# A helical minibinder against a VOC domain-containing protein

The binder covered a stretch of strands and neighbouring loops on a VOC domain-containing protein from an Actinomycetes bacterium, a surface of aromatic side chains mixed with charged ones. The binder had 87 residues and met this surface through its first three helices.

Target sequence: MSVSRQSQESLTVSARPTFREPFPILYVGDVQRSIRFYTESLGFEVSYRWPSEGETAFAFLELDPLGIAVSRRRPEHEGRDFELCLYTDDADRAAAQLREAGADEVQPPRDEPWGERRTYLRDPDGSLVHIAQSQ

Starting binder sequence: QSERERFEELGLSPEEQLGYRLFAVFQQAKRQGLSRAERRDLVRLVRRYIRARERGEPPLSAEEMKRLRRLFDAVFGPGAADAALRR

Predicted structure:
């Protein structure tokens, strides 16, 4: 009874967005050095990289079920070692729920030129969280 | 232009912007269960389509375009290629 009623109320009262497929974006000083470490020492495989030619500035590394990104640190990343990315089906709903809960919203949901709708917030310790909706 | 203003706001080069677009496609393909080979193939075909359209690089062959449309629809739903890719 209570489990069934609780589940029904969770599903019907608010169309809560689900968060899925989390991965960290690691900001590093030398992307190739990091790739060597994760591939040679930990057994990750590079599943995506760019640029497609020349010096790699960004890579996605997979060791099922874990995926991590490594990205070249830039001046605007000063003081950050990583950021967390999560996917959702409904960025607007997620942002609204997080605002109601008192989360520190850095950017409201916005369409990005690369085909995602994204919102950004800080957790209670100030770490940046990306919430992305594929479009 | 709005897209140009967004690029300038973000400080991203055209190659960086393409990288963001392709990574978004790659991750959606992963979510839809495409194999690593299929994900890489889709990304390669999307990159070539964009470069041909925006940079005058050689166009996809008819067979490559057919494969791109199949993979793109598998990831983004029926009819997605018709809506997003030039006819």
């Amino acid at each position: 009874m209570s489990v069934s009623r609780q589940s029904q109320e969770s599903l019907t009262v608010s169309a809560r967005p689900t968060f899925r497929e989390p991965f960290p974006i690691l900001y590093v000083g030398d992307v190739q050095r990091s790739i060597r470490f994760y591939t040679e020492s930990l057994g990750f495989e590079v599943s995506y990289r760019w640029p497609s030619e020349g010096e790699t500035a960004f890579a996605f590394l997979e060791l099922d079920p874990l995926g991590i990104a490594v990205s070249r640190r830039r001046p605007e990343h000063e003081g950050r070692d990583f950021e967390l990315c999560l996917y959702t089906d409904d960025a607007d709903r997620a942002a609204a729920q997080l605002r109601e809960a008192g989360a520190d919203e850095v950017q409201p949901p916005r369409d990005e030129p690369w085909g995602e709708r994204r919102t950004y917030l800080r957790d209670p310790d100030g770490s940046l969280v990306h919430i992305a909706q594929s479009q | 232009q709005s897209e140009r203003e967004r690029f300038e706001e973000l400080g991203l080069s055209p190659e960086e912007q393409l990288g963001y677009r392709l990574f978004a496609v790659f991750q959606q393909a992963k979510r839809q269960g495409l194999s690593r080979a299929e994900r890489r193939d889709l990304v390669r075909l999307v990159r070539r389509y964009i470069r041909a359209r925006e940079r005058g690089e050689p166009p996809l062959s008819a067979e490559e375009m057919k494969r791109l449309r199949r993979l793109f629809d598998a990831v983004f739903g029926p009819g997605a290629a018709d809506a997003a890719l030039r006819r």

All structures and outcomes here came from a prediction model, not from laboratory measurement. Each variant was made from, and compared with, the working design, meaning the best one so far. Mutated residues are always the binder's, and the residues they touch are the target's.

## Arg6 to Gln, Glu9 to Asp, Gln28 to Asn

In helix 1, Arg6 lay against Pro113 and Glu9 formed a salt bridge with Arg110. In helix 2, Gln28 hydrogen-bonded to Ser134. Against the target, this variant was predicted to perform far worse than the working design. Asn28 kept the hydrogen bond, but Gln6 and Asp9 made no lasting contact and the binder shifted. The shorter side chains may have left helix 1 poorly anchored.

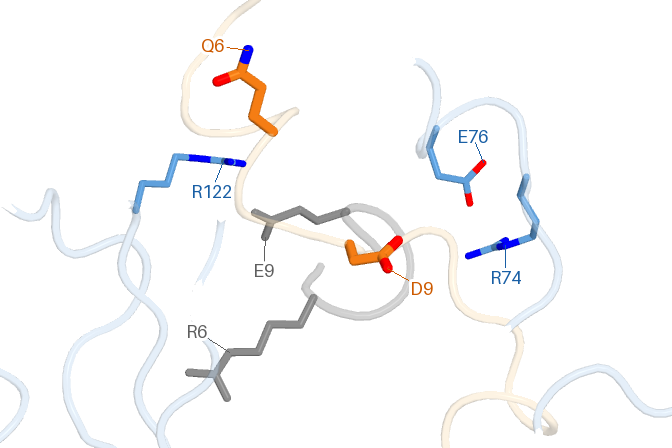
Arg6 to Gln and Glu9 to Asp with target Arg74, Glu76 and Arg122, the old binder overlaid on the new pose (old side chains gray, new orange, target blue). Dashes in these pictures mark polar contacts in a single prediction; some don't hold up in repeat predictions, and the text doesn't count them.

## Arg6 to Asn, Gln17 to Phe

Arg6 rested on Pro113, while Gln17 in helix 2 had no consistent partner. This variant bound far worse in the model. Phe17 reached Trp114, but Asn6 only grazed Gln107 and Arg110, and the binder again moved. A small polar residue at position 6 may have given too little support, though the new ring could also have displaced the binder.

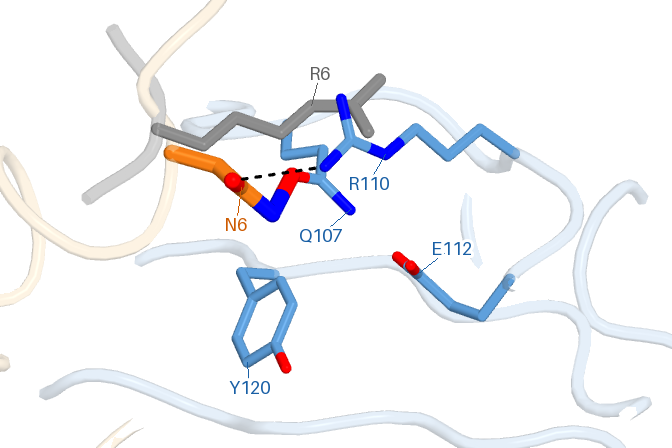
Arg6 to Asn with target Gln107, Arg110, Glu112 and Tyr120, the old binder overlaid on the new pose.

## Tyr20 to Ile, Gln27 to Met

In helix 2, Tyr20 leaned on Trp114, and Gln27 touched Phe60 and hydrogen-bonded to Tyr87. With these mutations, predicted binding went up, and the variant became the working design. Ile20 stayed on Trp114. Met27 gave up the hydrogen bond but nestled among the target's Phe23, Phe60 and Tyr87. A flexible, nonpolar chain plausibly suited these rings better than an amide, although either mutation could have supplied the gain.

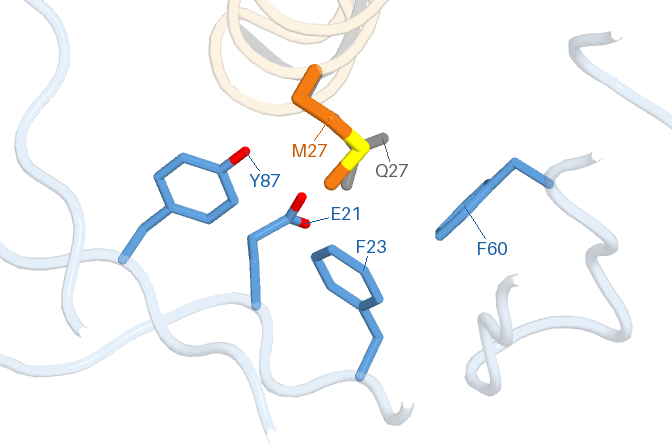
Gln27 to Met with target Glu21, Phe23, Phe60 and Tyr87.

## Ile20 to Tyr, Phe26 to Arg, Met27 to Arg

Ile20 touched Trp114, Phe26 in the same helix covered Ser47, Tyr48 and Phe60, and Met27 sat in the aromatic cluster. The binder bearing these mutations was expected to stick far less well than the working design. Tyr20 still met Trp114. Arg26 hydrogen-bonded to the Ser47 backbone, and Arg27 paired with Glu21 but left the target's Phe23 and Tyr87. Placing charges against aromatic surface probably cost more than the polar contacts returned.

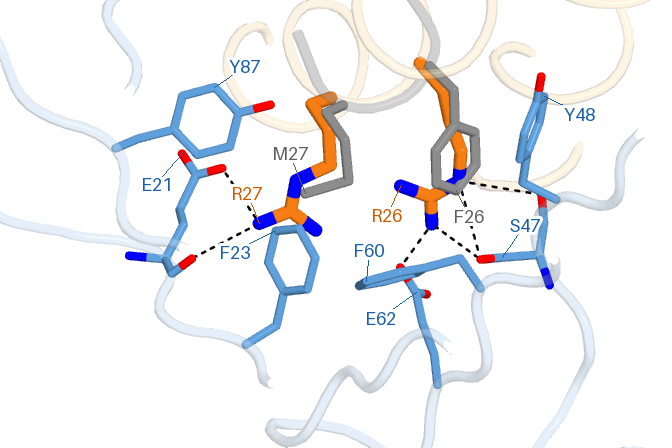
Met27 to Arg and Phe26 to Arg with target Glu21, Phe23, Ser47, Tyr48, Phe60, Glu62 and Tyr87.

## Gln28 to Lys, Arg36 to Ile, Arg40 to Gln

Gln28 hydrogen-bonded to Ser134. In helix 3, Arg36 formed salt bridges with Glu45 and Glu62, and Arg40 had no regular contact. This variant performed better against the target in the prediction, and all three mutations were carried forward. Lys28 lay against Ser134, Ile36 fitted against Glu45, Ser47 and Glu62, and Gln40 hydrogen-bonded to the Ser47 backbone. Exposed salt bridges often contribute little, so a closer fit along this strand may have been worth more.

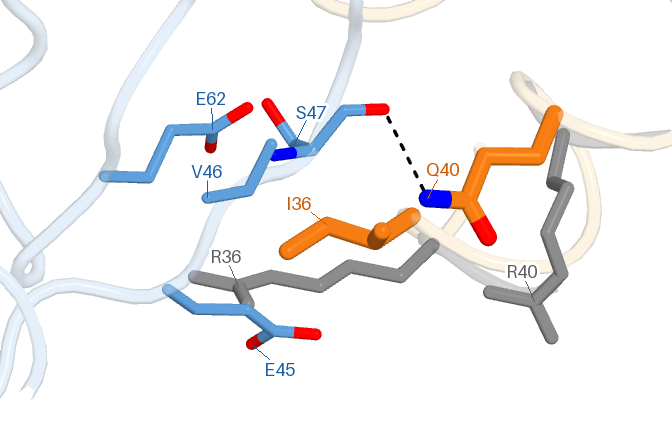
Arg36 to Ile and Arg40 to Gln with target Glu45, Val46, Ser47 and Glu62.

## Phe26 to Arg, Gln40 to Asn

Phe26 lay over Ser47 and Tyr48, and Gln40 held the Ser47 backbone. As modelled, this variant bound far worse. Arg26 gained hydrogen bonds to Ser47 and a salt bridge with Glu62, while Asn40 hardly reached Ser47. The new polar contacts apparently could not make up for losing the ring, the glutamine's reach, or both.

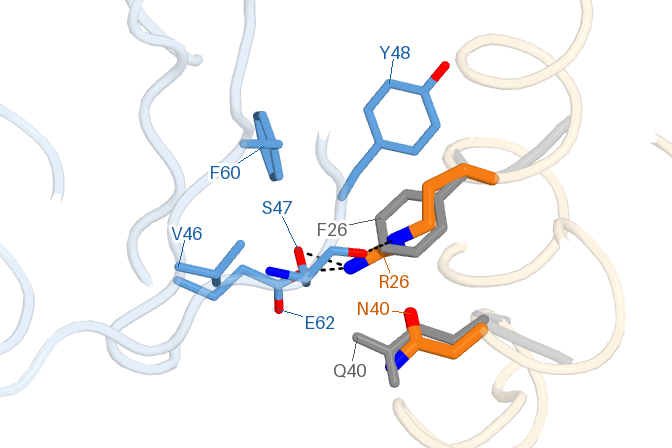
Phe26 to Arg and Gln40 to Asn with target Val46, Ser47, Tyr48, Phe60 and Glu62.

## Gln1 to Asn, Phe26 to Arg, Glu64 to Phe

Gln1, at the start of the chain, brushed Arg110. Phe26 covered Ser47 and Tyr48, and Glu64 in helix 4 had no stable contact. Computed binding dropped sharply. Neither Asn1 nor Phe64 engaged the target. Arg26 again bonded to Ser47 and Glu62, while the binder's Met27 lost Phe60. With the other mutations so peripheral, replacing the Phe26 ring was the likeliest cause.

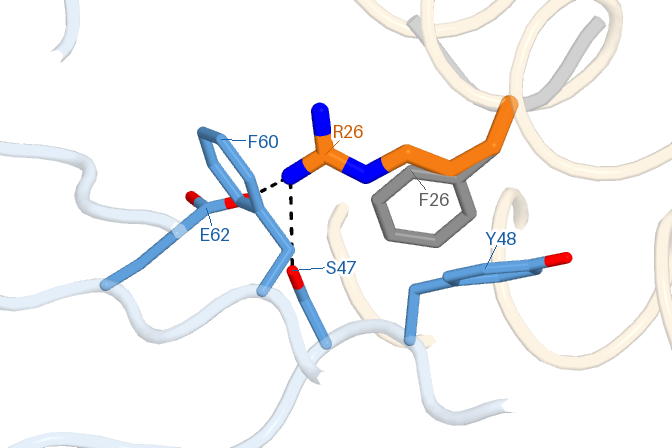
Phe26 to Arg with target Ser47, Tyr48, Phe60 and Glu62.

## Leu22 to Met, Met27 to Phe

Leu22 in helix 2 touched Tyr48, and Met27 met the target's Phe23, Phe60 and Tyr87. This binder was predicted to hold the target less well than the working design. Met22 kept Tyr48, and Phe27 kept the aromatic partners and added Glu21, though the binder's Lys28 left Ser134. The contacts did not clearly explain the decline; a rigid ring may have fitted less comfortably than methionine.

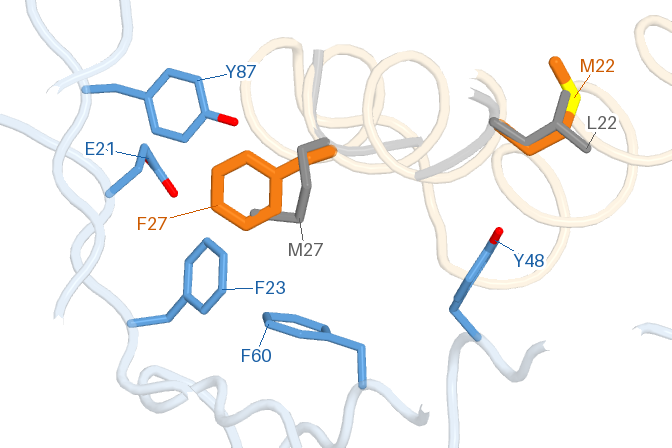
Met27 to Phe and Leu22 to Met with target Glu21, Phe23, Tyr48, Phe60 and Tyr87.

## Arg6 to Tyr, Arg31 to His

Arg6 now lay against the like-charged Arg110. Arg31 in helix 2 touched Arg20 and Glu21 and formed a salt bridge with Asp89. The variant's predicted performance was on par with the working design, and it was not adopted. Tyr6 met Glu76, and His31 touched Arg20, Glu21 and Tyr87. Relief from like-charge repulsion may have balanced the lost salt bridge.

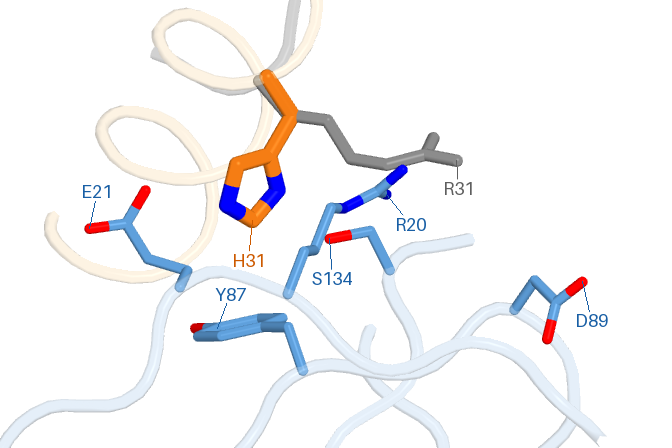
Arg31 to His with target Arg20, Glu21, Tyr87, Asp89 and Ser134.

## Arg31 to Gln, Ile36 to Phe

Arg31 sat by Arg20, Glu21 and Asp89, and Ile36 rested on Glu45, Ser47 and Glu62. The model had this variant binding about the same, so the working design stood. Gln31 touched Tyr87 and hydrogen-bonded to Ser134. Phe36 kept Glu45 and Ser47, while the binder's Gln40 lost its backbone hydrogen bond. Both positions seemed able to trade partners at little net cost.

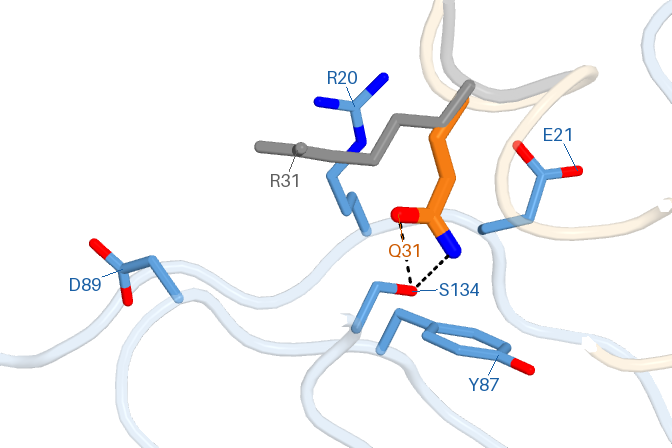
Arg31 to Gln with target Arg20, Glu21, Tyr87, Asp89 and Ser134.

## Glu3 to Thr, Ile20 to Val

Glu3 in helix 1 touched Pro113, and Ile20 touched Trp114. Predicted binding stayed put, and neither mutation was kept. Thr3 and Val20 held the same partners, suggesting that smaller side chains were enough to reach this loop.

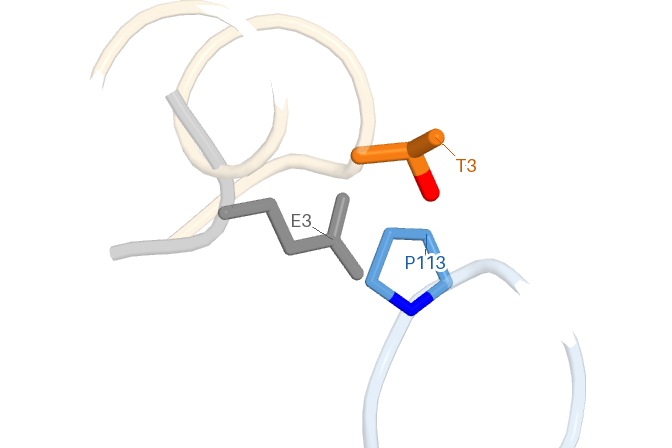
Glu3 to Thr with target Pro113, the old binder overlaid on the new pose.

## Leu10 to Ser, Phe26 to Ile, Arg39 to Leu

Leu10 in helix 1 had no persistent contact at this stage. Phe26 covered Ser47 and Tyr48, and Arg39 in helix 3 paired with Glu62. This binder was expected to stick far worse than the working design. The model could not place it reliably, so no new contacts could be read. Losing the ring fitted the earlier results at position 26, but the lost salt bridge or a less stable helix 1 could also have contributed.

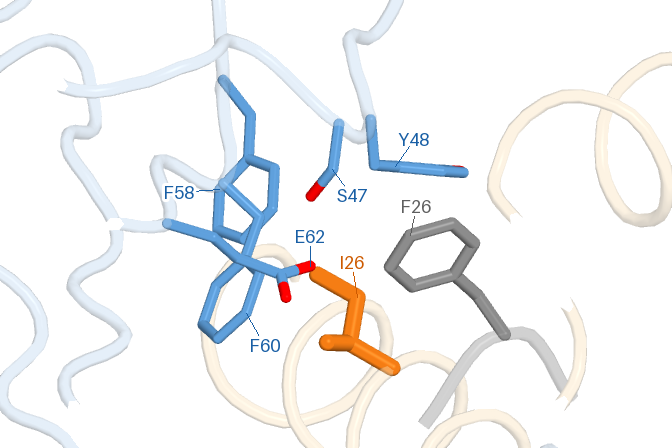
Phe26 to Ile with target Ser47, Tyr48, Phe58, Phe60 and Glu62, the variant overlaid on the earlier design's pose.

## Ala24 to Leu, Lys28 to Pro

In helix 2, Ala24 sat against Trp114 and Glu116, and Lys28 against Ser134. In the prediction, this variant performed far worse. Leu24 kept its partners, but Pro28 lost contact and the binder moved. Proline lacks the backbone NH that a helix needs and probably distorted this one. The bulkier leucine may also have pushed it away from the target.

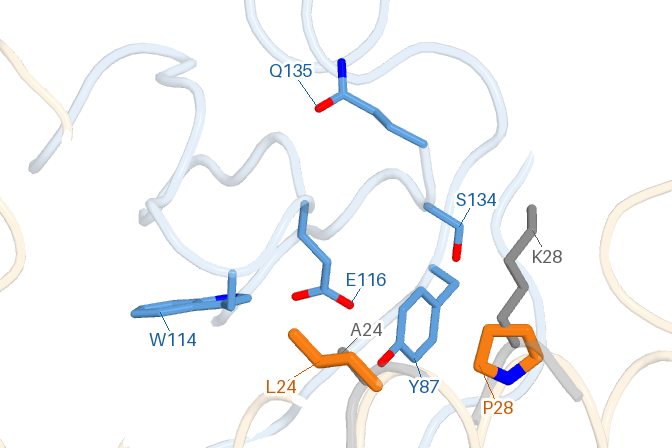
Ala24 to Leu and Lys28 to Pro with target Tyr87, Trp114, Glu116, Ser134 and Gln135.

## Gly19 to His, Arg31 to His

Gly19 in helix 2 offered only a backbone hydrogen bond to Tyr48, and Arg31 lay by Arg20, Glu21 and Asp89. This variant bound better in the model and became the working design. His19 kept the backbone bond, added a side-chain hydrogen bond to Tyr48, and settled against Tyr48, Trp50 and Phe58. His31 touched Arg20, Glu21 and Tyr87. Since His31 had brought no net gain alongside Tyr6, filling the space beside glycine was the more likely source of improvement, though it was not tested alone.

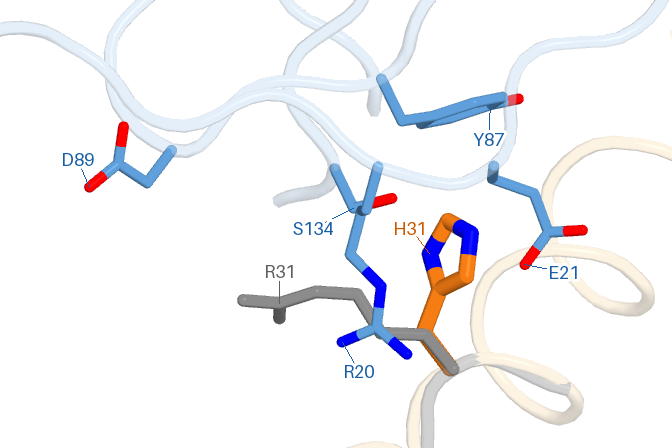
Arg31 to His with target Arg20, Glu21, Tyr87, Asp89 and Ser134.

## Arg6 to Tyr, His19 to Gln

Arg6 now touched Arg110 and Pro113, hydrogen-bonded to Gln107 and paired with Glu112. His19 sat among Tyr48, Trp50 and Phe58. Modelled binding went down. Tyr6 only skimmed Arg110. Gln19 kept the backbone bond and Trp50, but lost Phe58 and the side-chain contacts with Tyr48. Tyr6 had been tolerated before, which pointed toward the missing histidine ring, although Arg6 now had more contacts to lose.

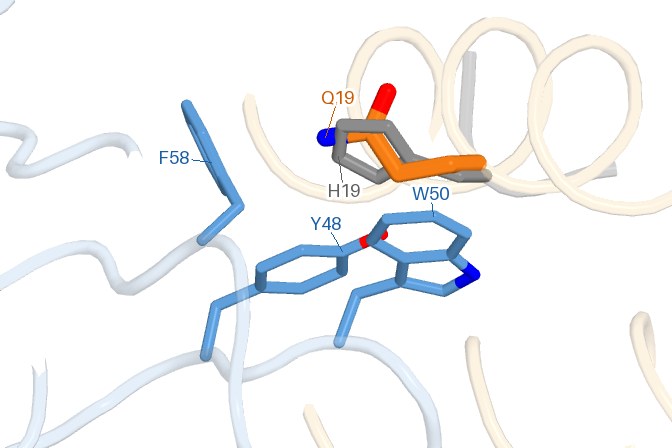
His19 to Gln with target Tyr48, Trp50 and Phe58.

## Met27 to Glu, Arg47 to Gln

Met27 touched the target's Glu21, Phe23, Phe60 and Tyr87, and Arg47 in helix 3 touched Ser52. The binder with these mutations was predicted to stick less well than the working design. Gln47 hydrogen-bonded to Ser52, but Glu27 retained only Tyr87. A carboxylate was probably a poor match for aromatic rings with an acidic neighbour.

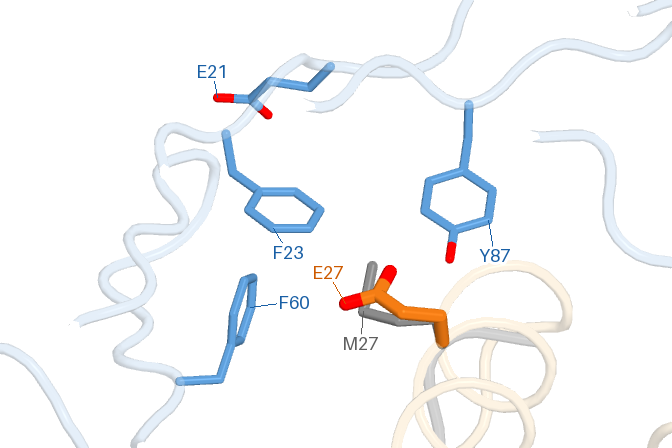
Met27 to Glu with target Glu21, Phe23, Phe60 and Tyr87.

## Leu22 to Ile, Phe76 to Gln

Leu22 by now only grazed Tyr48, and Phe76 in helix 4 only brushed Gln135. Computed performance matched the working design, which was retained. Ile22 and Gln76 made the same faint contacts, so both positions seemed marginal to the interface.

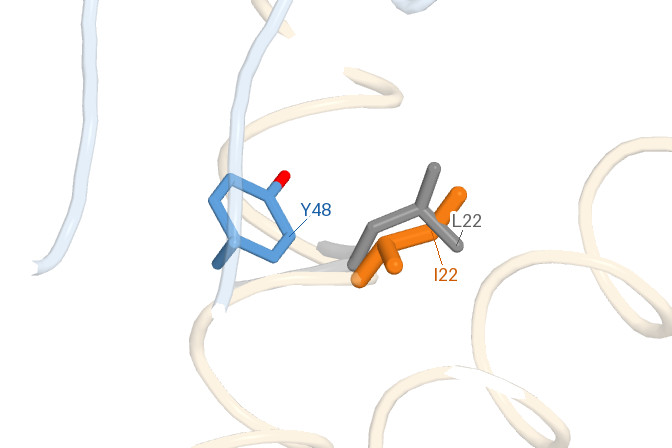
Leu22 to Ile with target Tyr48.

## The final design

The best design overall was the Gly19 to His, Arg31 to His variant, which also carried Tyr20 to Ile, Gln27 to Met, Gln28 to Lys, Arg36 to Ile and Arg40 to Gln. It was predicted to bind far better than the starting binder, with a confidently modelled interface.

Final binder sequence: QSERERFEELGLSPEEQLHIRLFAVFMKAKHQGLSIAERQDLVRLVRRYIRARERGEPPLSAEEMKRLRRLFDAVFGPGAADAALRR

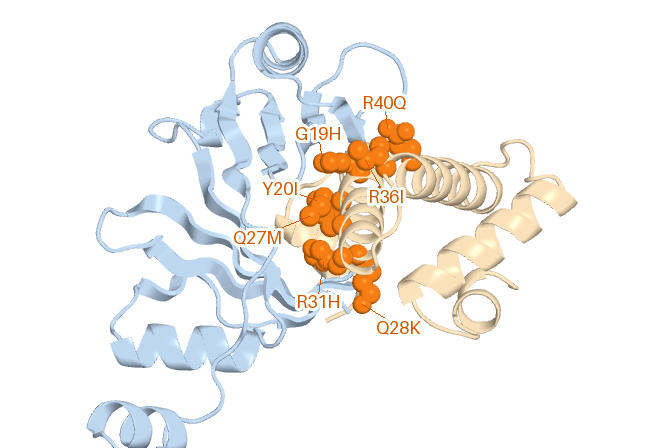
The final complex, with the target pale blue, the binder pale orange and side chains that differ from the start as orange spheres.

## What the target wants from a binder

The predictions favored an intact helix 2 laid across the target's aromatic residues. On the binder, that meant histidine at 19 against Tyr48, Trp50 and Phe58, phenylalanine at 26 over Ser47 and Tyr48, and flexible, nonpolar methionine at 27 against the target's Phe23, Phe60 and Tyr87. The binder's own Phe23 was central to this patch but was never varied.

Around that core, the favored binder had isoleucine or valine at 20 against Trp114, a hydrophobic residue at 36, and glutamine at 40 reaching the Ser47 backbone. Arg6 and Glu9 were best left unshortened, while positions 3, 31 and 76 appeared tolerant.

The predictions disfavored replacing Phe26, placing a charge or a rigid ring at 27, and putting proline in helix 2. Because mutations always came in groups, these preferences remained inferences, but new salt bridges repeatedly failed to rescue variants that gave up nonpolar side chains at the core.